The target was a cyanobacterial DUF6883 domain-containing protein: MKLPNGHLADLGNKIEEYSLNLNHQAGKNKAILFASKLGITLENAELLKQALKEAAINEDVIIQKTNEYGTHYNMKFWLQTEVGESLILAAWIIRSGETFPRLTNCYPVKK

The starting nanobody, numbered sequentially along its chain, was: QVQLVESGGGLVQPGRSLRLSCAASGYTIIFAVMAWYRQAPGKQRELVASINDEGSTKYADSVKGRFTISRDNGKNTVYLQMNSLKPEDTAVYYCNVKVRKYWGQGTQVTVSS

Co-folded model of the target and the binder:
């Protein structure tokens, strides 16, 4: 299935504040992986943000769970750059009472 | 299923022009950075031109002033206008969604007397 209302996806500040942020222990590890596997850092963060906007309208998702906070979706898609390639996990939520997806997490994964 | 289909290649004389097209299906390109690459026999694939979602373009030095990349999001299509063709432009030309693994099968361009 596709992410519902993926054309309205809201990335918030997750990319800059967490996924590419070296100031948090868990975020630091994700930032290191983005840099080492794909050459993606805060300096070229728009590359990842554009890819997530594309993925939100083009890639398939699975419902992970539905709870009091909303419906949670998982998405996996490949990125390839001059540095290398990696599978990316992007997690989304459509909050209870809202109709659009919000990015909750994004990081490189193994298959 | 994502498909990128290049067309418009052929055999032409030096100094002539060709227009390549890349039609995407199963993938909406509106937010994508689209690119043309080329590969001559025995050589590495090289970037020719790219265009981002806002219309900003980049070109290899060897094609600047002769080639123009453009996009038509309504037709889900990207173009490469190739003017003043030279024998060294002979290659298979590939369309690609940048930072993705989506590639076309390529279209042959041969520039020869």
């Amino acid at each position: 299935m596709k992410l519902p209302n993926g054309h309205l996806a809201d990335l918030g500040n997750k990319i800059e504040e967490y996924s590419l942020n070296l100031n948090h222990q868990a975020g630091k590890n994700k930032a290191i992986l983005f840099a080492s596997k794909l050459g993606i850092t805060l300096e070229n963060a728009e590359l990842l943000k554009q890819a997530l906007k594309e993925a939100a309208i083009n890639e398939d998702v699975i419902i992970q769970k539905t709870n009091e906070y909303g419906t949670h979706y998982n998405m996996k898609f490949w990125l390839q750059t001059e540095v290398g390639e990696s599978l990316i996990l992007a997690a989304w939520i459509i909050r209870s009472g809202e109709t659009f997806p919000r990015l909750t997490n994004c990081y490189p994964v193994k298959k | 299923q994502v498909q990128l289909v290049e067309s418009g290649g052929g055999l032409v004389q030096p100094g002539r022009s060709l227009r390549l097209s890349c039609a995407a299906s199963g993938y909406t390109i509106i937010f994508a950075v689209m690119a043309w690459y080329r590969q001559a026999p025995g050589k590495q694939r090289e970037l020719v031109a790219s265009i981002n979602d806002e219309g900003s373009t980049k070109y290899a030095d060897s094609v600047k002033g002769r080639f123009t990349i453009s996009r038509d999001n309504g037709k889900n299509t990207v173009y490469l206008q190739m003017n003043s063709l030279k024998p060294e432009d002979t290659a298979v030309y590939y369309c690609n969604v940048k930072v993705r693994k989506y590639w076309g099968q390529g279209t042959q361009v041969t520039v020869s007397s």

Every structure and binding effect described here was inferred by computation, and none was observed experimentally.

We first examined Y27L+R100L, and the result was a predicted loss of binding relative to the starting sequence. In the binder's CDR1, Tyr27 had hydrogen-bonded to the target's Glu54 and rested against Asn58, while Arg100 in CDR3 had formed salt bridges with Glu54 and Glu59. Leucine could supply neither polar interaction, and the variant had no reliable pose.

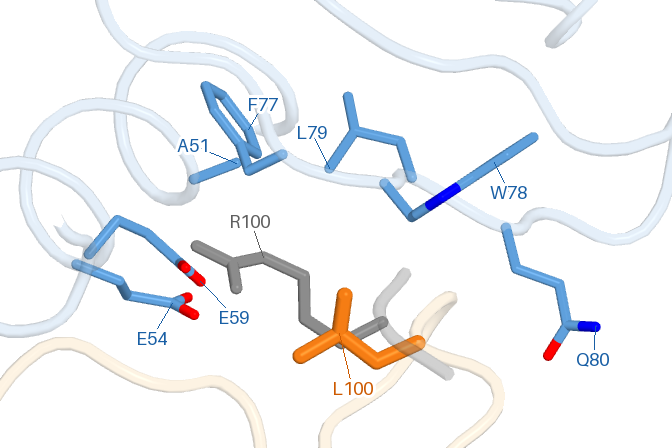
R100L laid onto the earlier pose near Glu54, Glu59 and Phe77, with the old side chain gray, the new one orange and target residues blue. The close-ups each come from a single predicted structure, whose polar contacts are dashed; the text follows the consensus of the predictions, so the two can differ.

The next mutant, F31Y+D53L, was classified as reducing predicted affinity. The binder's Phe31 had lain against Lys53, Glu54 and Ile57 of a target helix, and its Asp53, in CDR2, had hydrogen-bonded to the target's Gln50. One mutation added a hydroxyl and the other removed a carboxylate; either might explain the uncertain docking.

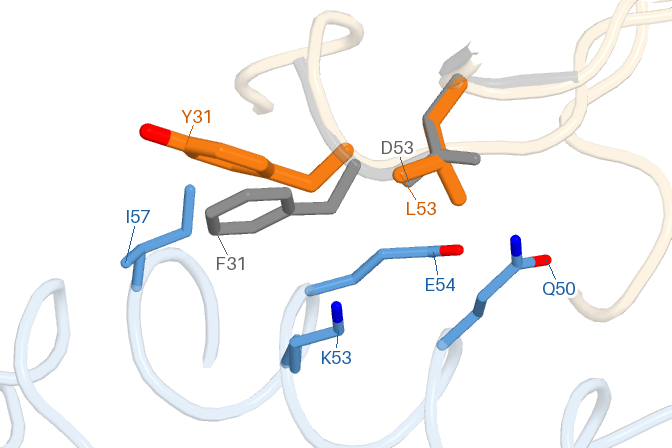
F31Y+D53L laid onto the earlier pose beside the target's Gln50, Lys53, Glu54 and Ile57.

Under R100F alone, predicted affinity moved downward. The arginine's two salt bridges were given up, and in this sequence the ring found no dependable arrangement to replace them.

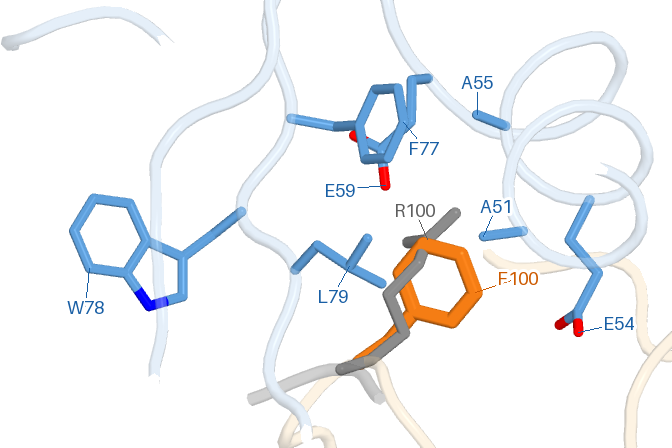
R100F with the target's Ala51, Glu54, Glu59 and Phe77.

All told, the A32P+K101D variant was expected to bind more weakly. The binder's Ala32 had sat against the target's Glu54, and its Lys101 had lain along Trp78, Gln80 and Glu85, pairing with Glu85's charge. No clear pose emerged, perhaps because aspartate repelled Glu85 or proline constrained CDR1.

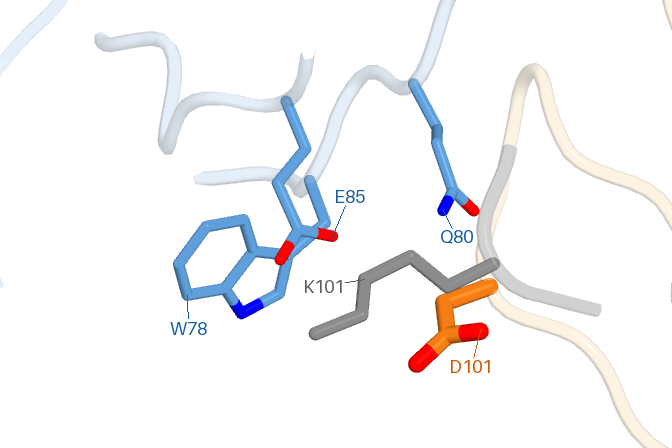
K101D with the target's Trp78, Gln80 and Glu85.

We then modeled V97P, which appeared to impair binding. The binder's Val97 had only grazed the target's Glu54, so lost contacts hardly explained why the complex became uncertain. Proline may have distorted the base of CDR3.

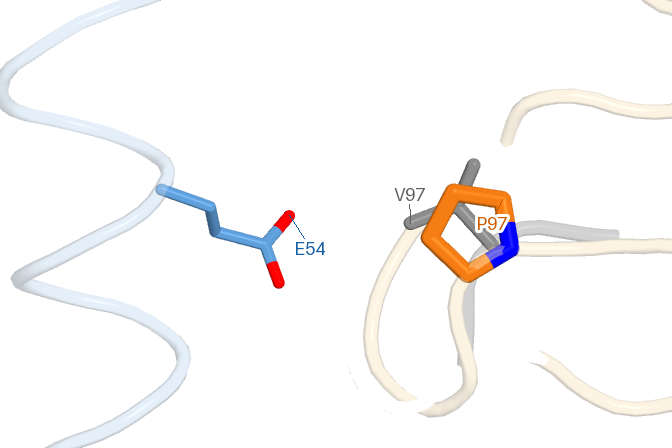
V97P near the target's Glu54.

Here is what T28N+V99L did: it raised predicted affinity. Like threonine, the binder's Asn28 touched the target's Ile57 and made a backbone hydrogen bond to Asn58. Leu99 kept the valine's contact with Leu47 and its backbone pairing with Gln80, on a target strand, but no longer touched Thr81. These contacts did not explain the gain, and neither mutation was tested alone. Both were carried forward into the parent sequence, the best design so far.

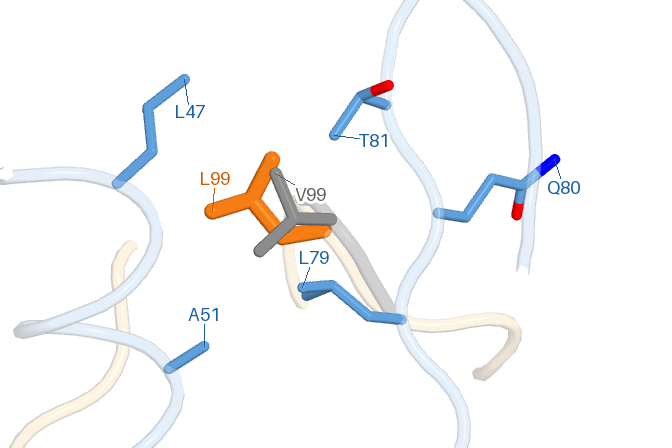
V99L with the target's Leu47, Ala51, Gln80 and Thr81.

For Y27L+A32R, the result was a large predicted loss against that new parent sequence, with no trustworthy pose. Leucine again removed Tyr27's hydrogen bond to the target's Glu54. Arginine might seem a good partner for that glutamate, but it could have been too bulky where the small Ala32 had fitted.

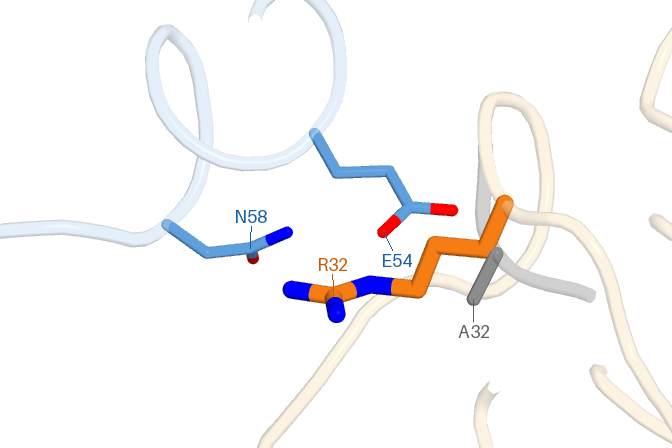
A32R with the target's Glu54 and Asn58.

The mutant D53Q+K101N was classed as sharply reducing predicted affinity. The binder's Asp53 by now only brushed the target's Gln50 and Lys53, whereas Lys101 still held its salt bridge to Glu85. Losing that charge was the likelier reason the variant could not be placed, although this step did not separate the mutations.

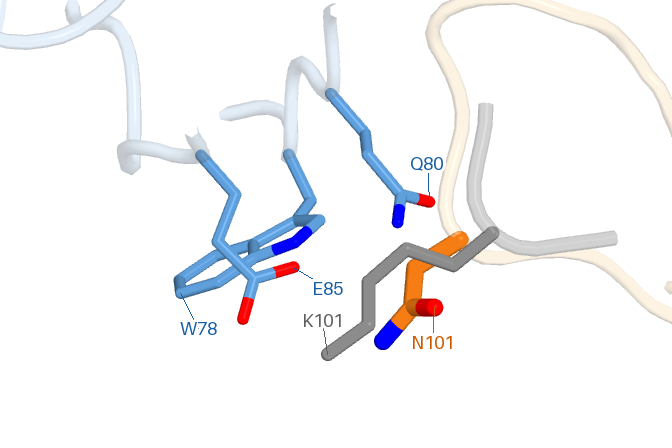
K101N with the target's Trp78, Gln80 and Glu85.

With R100G, predicted affinity fell. In this parent sequence, Arg100 formed a salt bridge with the target's Glu59, leaned on Phe77 and hydrogen-bonded to the backbone of Trp78. Glycine left no side chain to occupy that space and may have loosened the loop; its pose was unresolved.

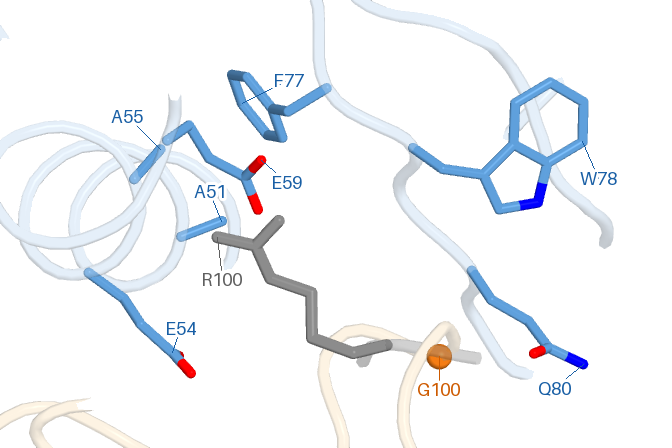
R100G with the target's Glu54, Glu59, Phe77 and Trp78.

Taken together, R100E+Y102D was predicted to bind far more weakly. The binder's Arg100 had paired with the target's Glu59, and Tyr102 had lightly touched the same residue. Placing two carboxylates near Glu59 and Glu54 probably introduced repulsion, and no convincing complex was found.

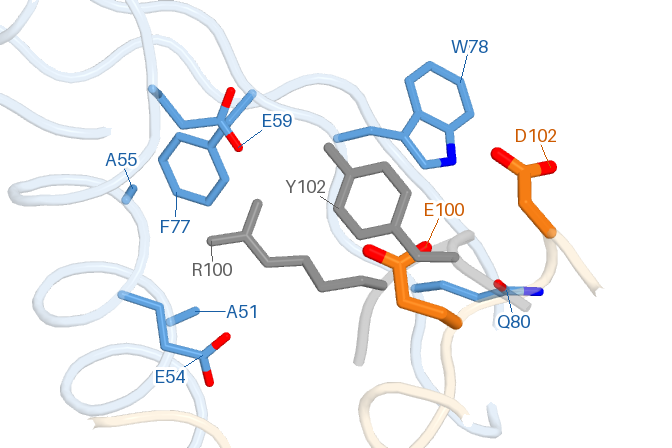
R100E+Y102D laid onto the earlier pose near the target's Glu54, Glu59 and Phe77.

In the model, A32Y+L99H appeared to impair binding severely and left the docking in doubt. Tyrosine may have crowded the spot where the binder's Ala32 met the target's Glu54. Histidine, more polar than Leu99, may also have been a poorer neighbor for the target's Leu47.

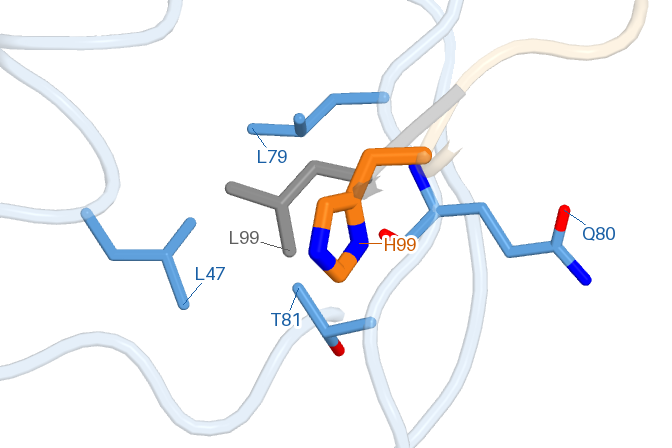
L99H with the target's Leu47, Leu79, Gln80 and Thr81.

What L99Y+R100S did was lower predicted affinity. The binder's Tyr99 retained the Leu47 contact and the backbone pairing with Gln80, and added packing against Gln80. Ser100, however, scarcely reached Gln80 and made none of the arginine's contacts, while Lys101 lost its salt bridge to the target's Glu85. That suggested the ring could be accommodated at 99 but could not make up for the losses next door.

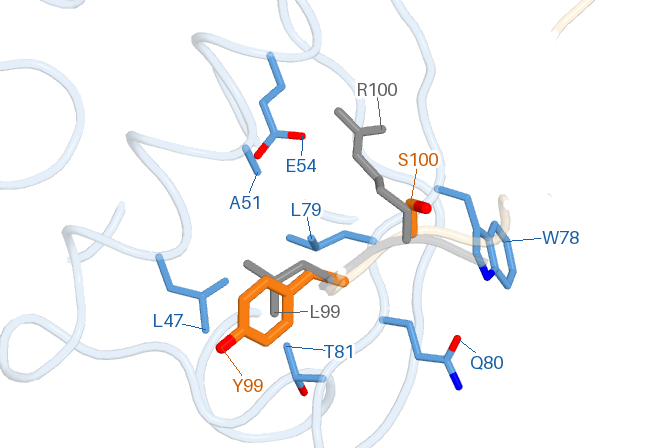
L99Y+R100S with the target's Leu47, Glu54, Trp78 and Gln80.

Examining N28E+V97A gave a large loss in predicted binding and no settled pose. The binder's Asn28 had contacted the target's Ile57 and Asn58, and Val97 had been marginal to the interface. Glutamate brought negative charge toward an already acidic surface, while alanine may have weakened the support for CDR3.

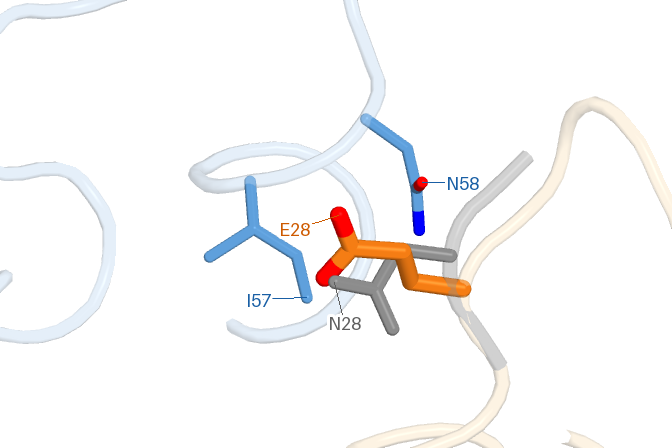
N28E with the target's Ile57 and Asn58.

The single mutant R100Y fell into the affinity-reducing class, by prediction. It surrendered the arginine's interactions with the target's Glu59, Phe77 and Trp78, and the phenol side chain found no well-defined seat in return.

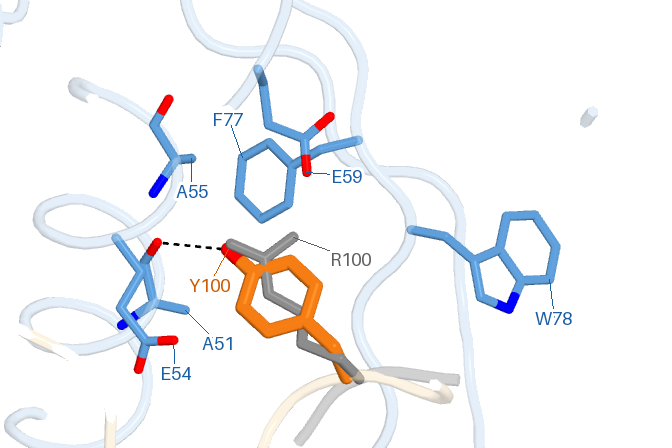
R100Y with the target's Ala51, Glu54, Glu59 and Phe77.

Under Y27P+F31M, expected affinity dropped steeply. Proline removed Tyr27's contacts with the target's Glu54 and Asn58 and could have bent CDR1. Flexible methionine replaced Phe31, which had covered Lys53, Glu54 and Ile57 while its backbone bonded to Gln50. Without a credible pose, the two effects could not be disentangled.

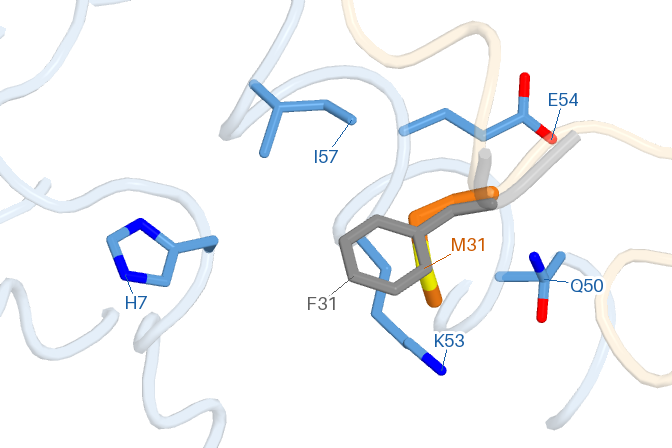
F31M laid onto the earlier pose beside the target's Gln50, Lys53, Glu54 and Ile57.

All told, R100F, now made with Asn28 and Leu99 present, was predicted to bind more strongly than the parent sequence. In place of the arginine's salt bridge to Glu59, Phe100 nestled against the target's Ala51, Glu54 and Phe77, and its backbone hydrogen-bonded to Gln80. The binder's Tyr102 gained a hydrogen bond to Glu59 and Val33 a backbone bond to Glu54, although Phe31 and Ala32 stopped packing on Glu54.

The ring seemed to suit a largely nonpolar hollow between helix and strand, where tyrosine's extra hydroxyl may have been hard to bury. Since the same mutation had lost ground in the starting sequence, its benefit evidently depended on one or both of the intervening changes. Phe100 joined the parent sequence.

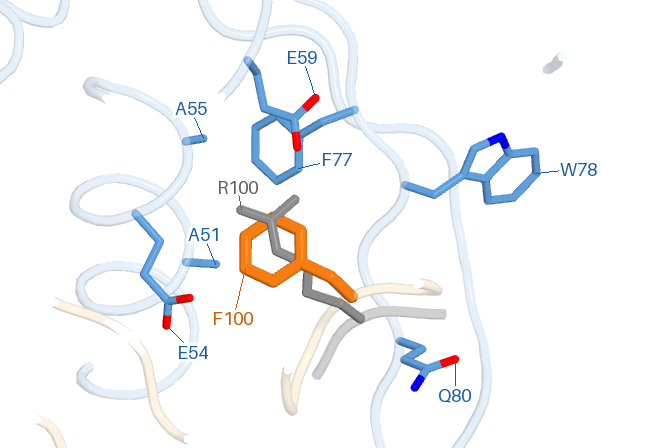
R100F with the target's Ala51, Glu54, Phe77 and Gln80.

We next modeled F31I+V33I, and it appeared to enhance binding. The binder's Ile31 gave up the phenylalanine's contact with the target's His7, kept Lys53, Ile57 and the backbone bond to Gln50, and regained Glu54. Ile33, like valine, rested on Gln50 and bonded to Glu54 through its backbone. Elsewhere in the binder, Lys98 gained a backbone hydrogen bond to Gln80 and Phe100 reached Ala55, while Asp53 lost a salt bridge to the target's Lys53. The two isoleucines may together have seated the loops more snugly, and both were kept.

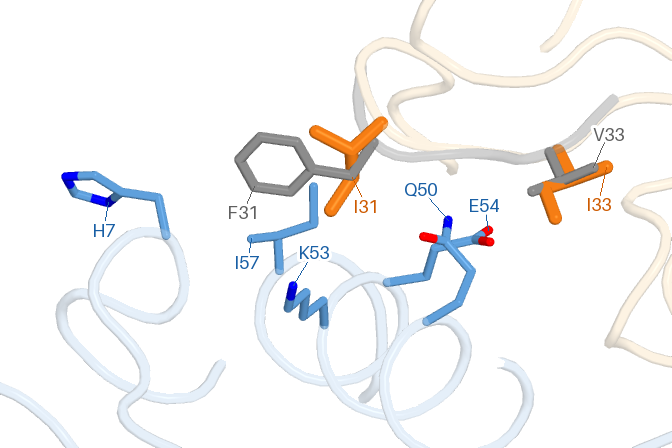
F31I+V33I with the target's His7, Gln50, Lys53, Glu54 and Ile57.

As for Y27F+K98Y, it greatly lowered predicted affinity and yielded no dependable pose. Phenylalanine preserved Tyr27's ring but lacked the hydroxyl for bonding to the target's Glu54. Lys98 had bonded to Gln80 through its backbone, which tyrosine could in principle also do, though the added bulk and lost charge may have disturbed CDR3.

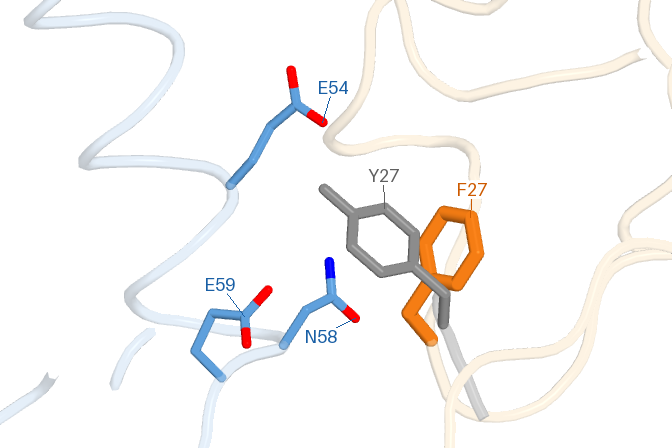
Y27F laid onto the earlier pose near the target's Glu54, Asn58 and Glu59.

The best design overall therefore carried T28N+F31I+V33I+V99L+R100F. It was predicted to bind far better than the starting nanobody, with a confidently modeled interface, and its sequence was: QVQLVESGGGLVQPGRSLRLSCAASGYNIIIAIMAWYRQAPGKQRELVASINDEGSTKYADSVKGRFTISRDNGKNTVYLQMNSLKPEDTAVYYCNVKLFKYWGQGTQVTVSS

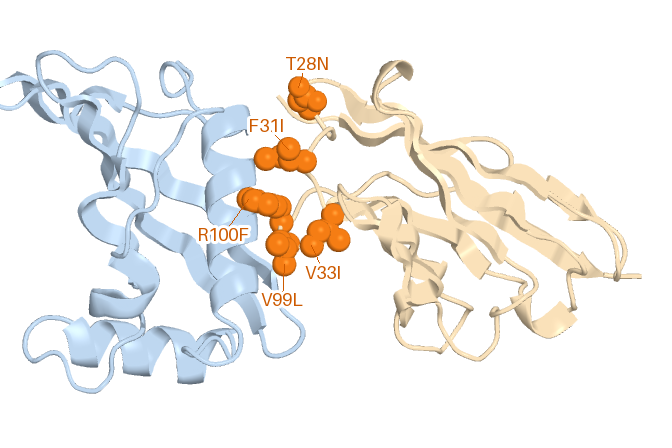
The final complex, with the target pale blue, the binder pale orange and the side chains that differ from the start as orange spheres.

What did this target want from a binder? Along its helix, from Gln50 to Asn58, the predictions favored branched hydrophobic side chains at binder positions 31 and 33, asparagine at 28, and Tyr27 hydrogen-bonded to Glu54. Every variant lacking Tyr27 fared worse, although each carried a second mutation.

At the neighboring strand, they favored the backbone of binder residues 98 to 100 bonding to Gln80, with leucine at 99 and, given Asn28 and Leu99, phenylalanine at 100 against Ala51, Ala55 and Phe77. Polar partners flanked that ring: Lys101 for the target's Glu85, and Tyr102 for its Glu59.

The predictions disfavored proline at 97 and glycine or tyrosine at 100. With less certainty, because the mutations came in pairs, they also argued against new acidic side chains facing the target's glutamates, bulky residues at 32, prolines in CDR1 and giving up the positive charge at 101.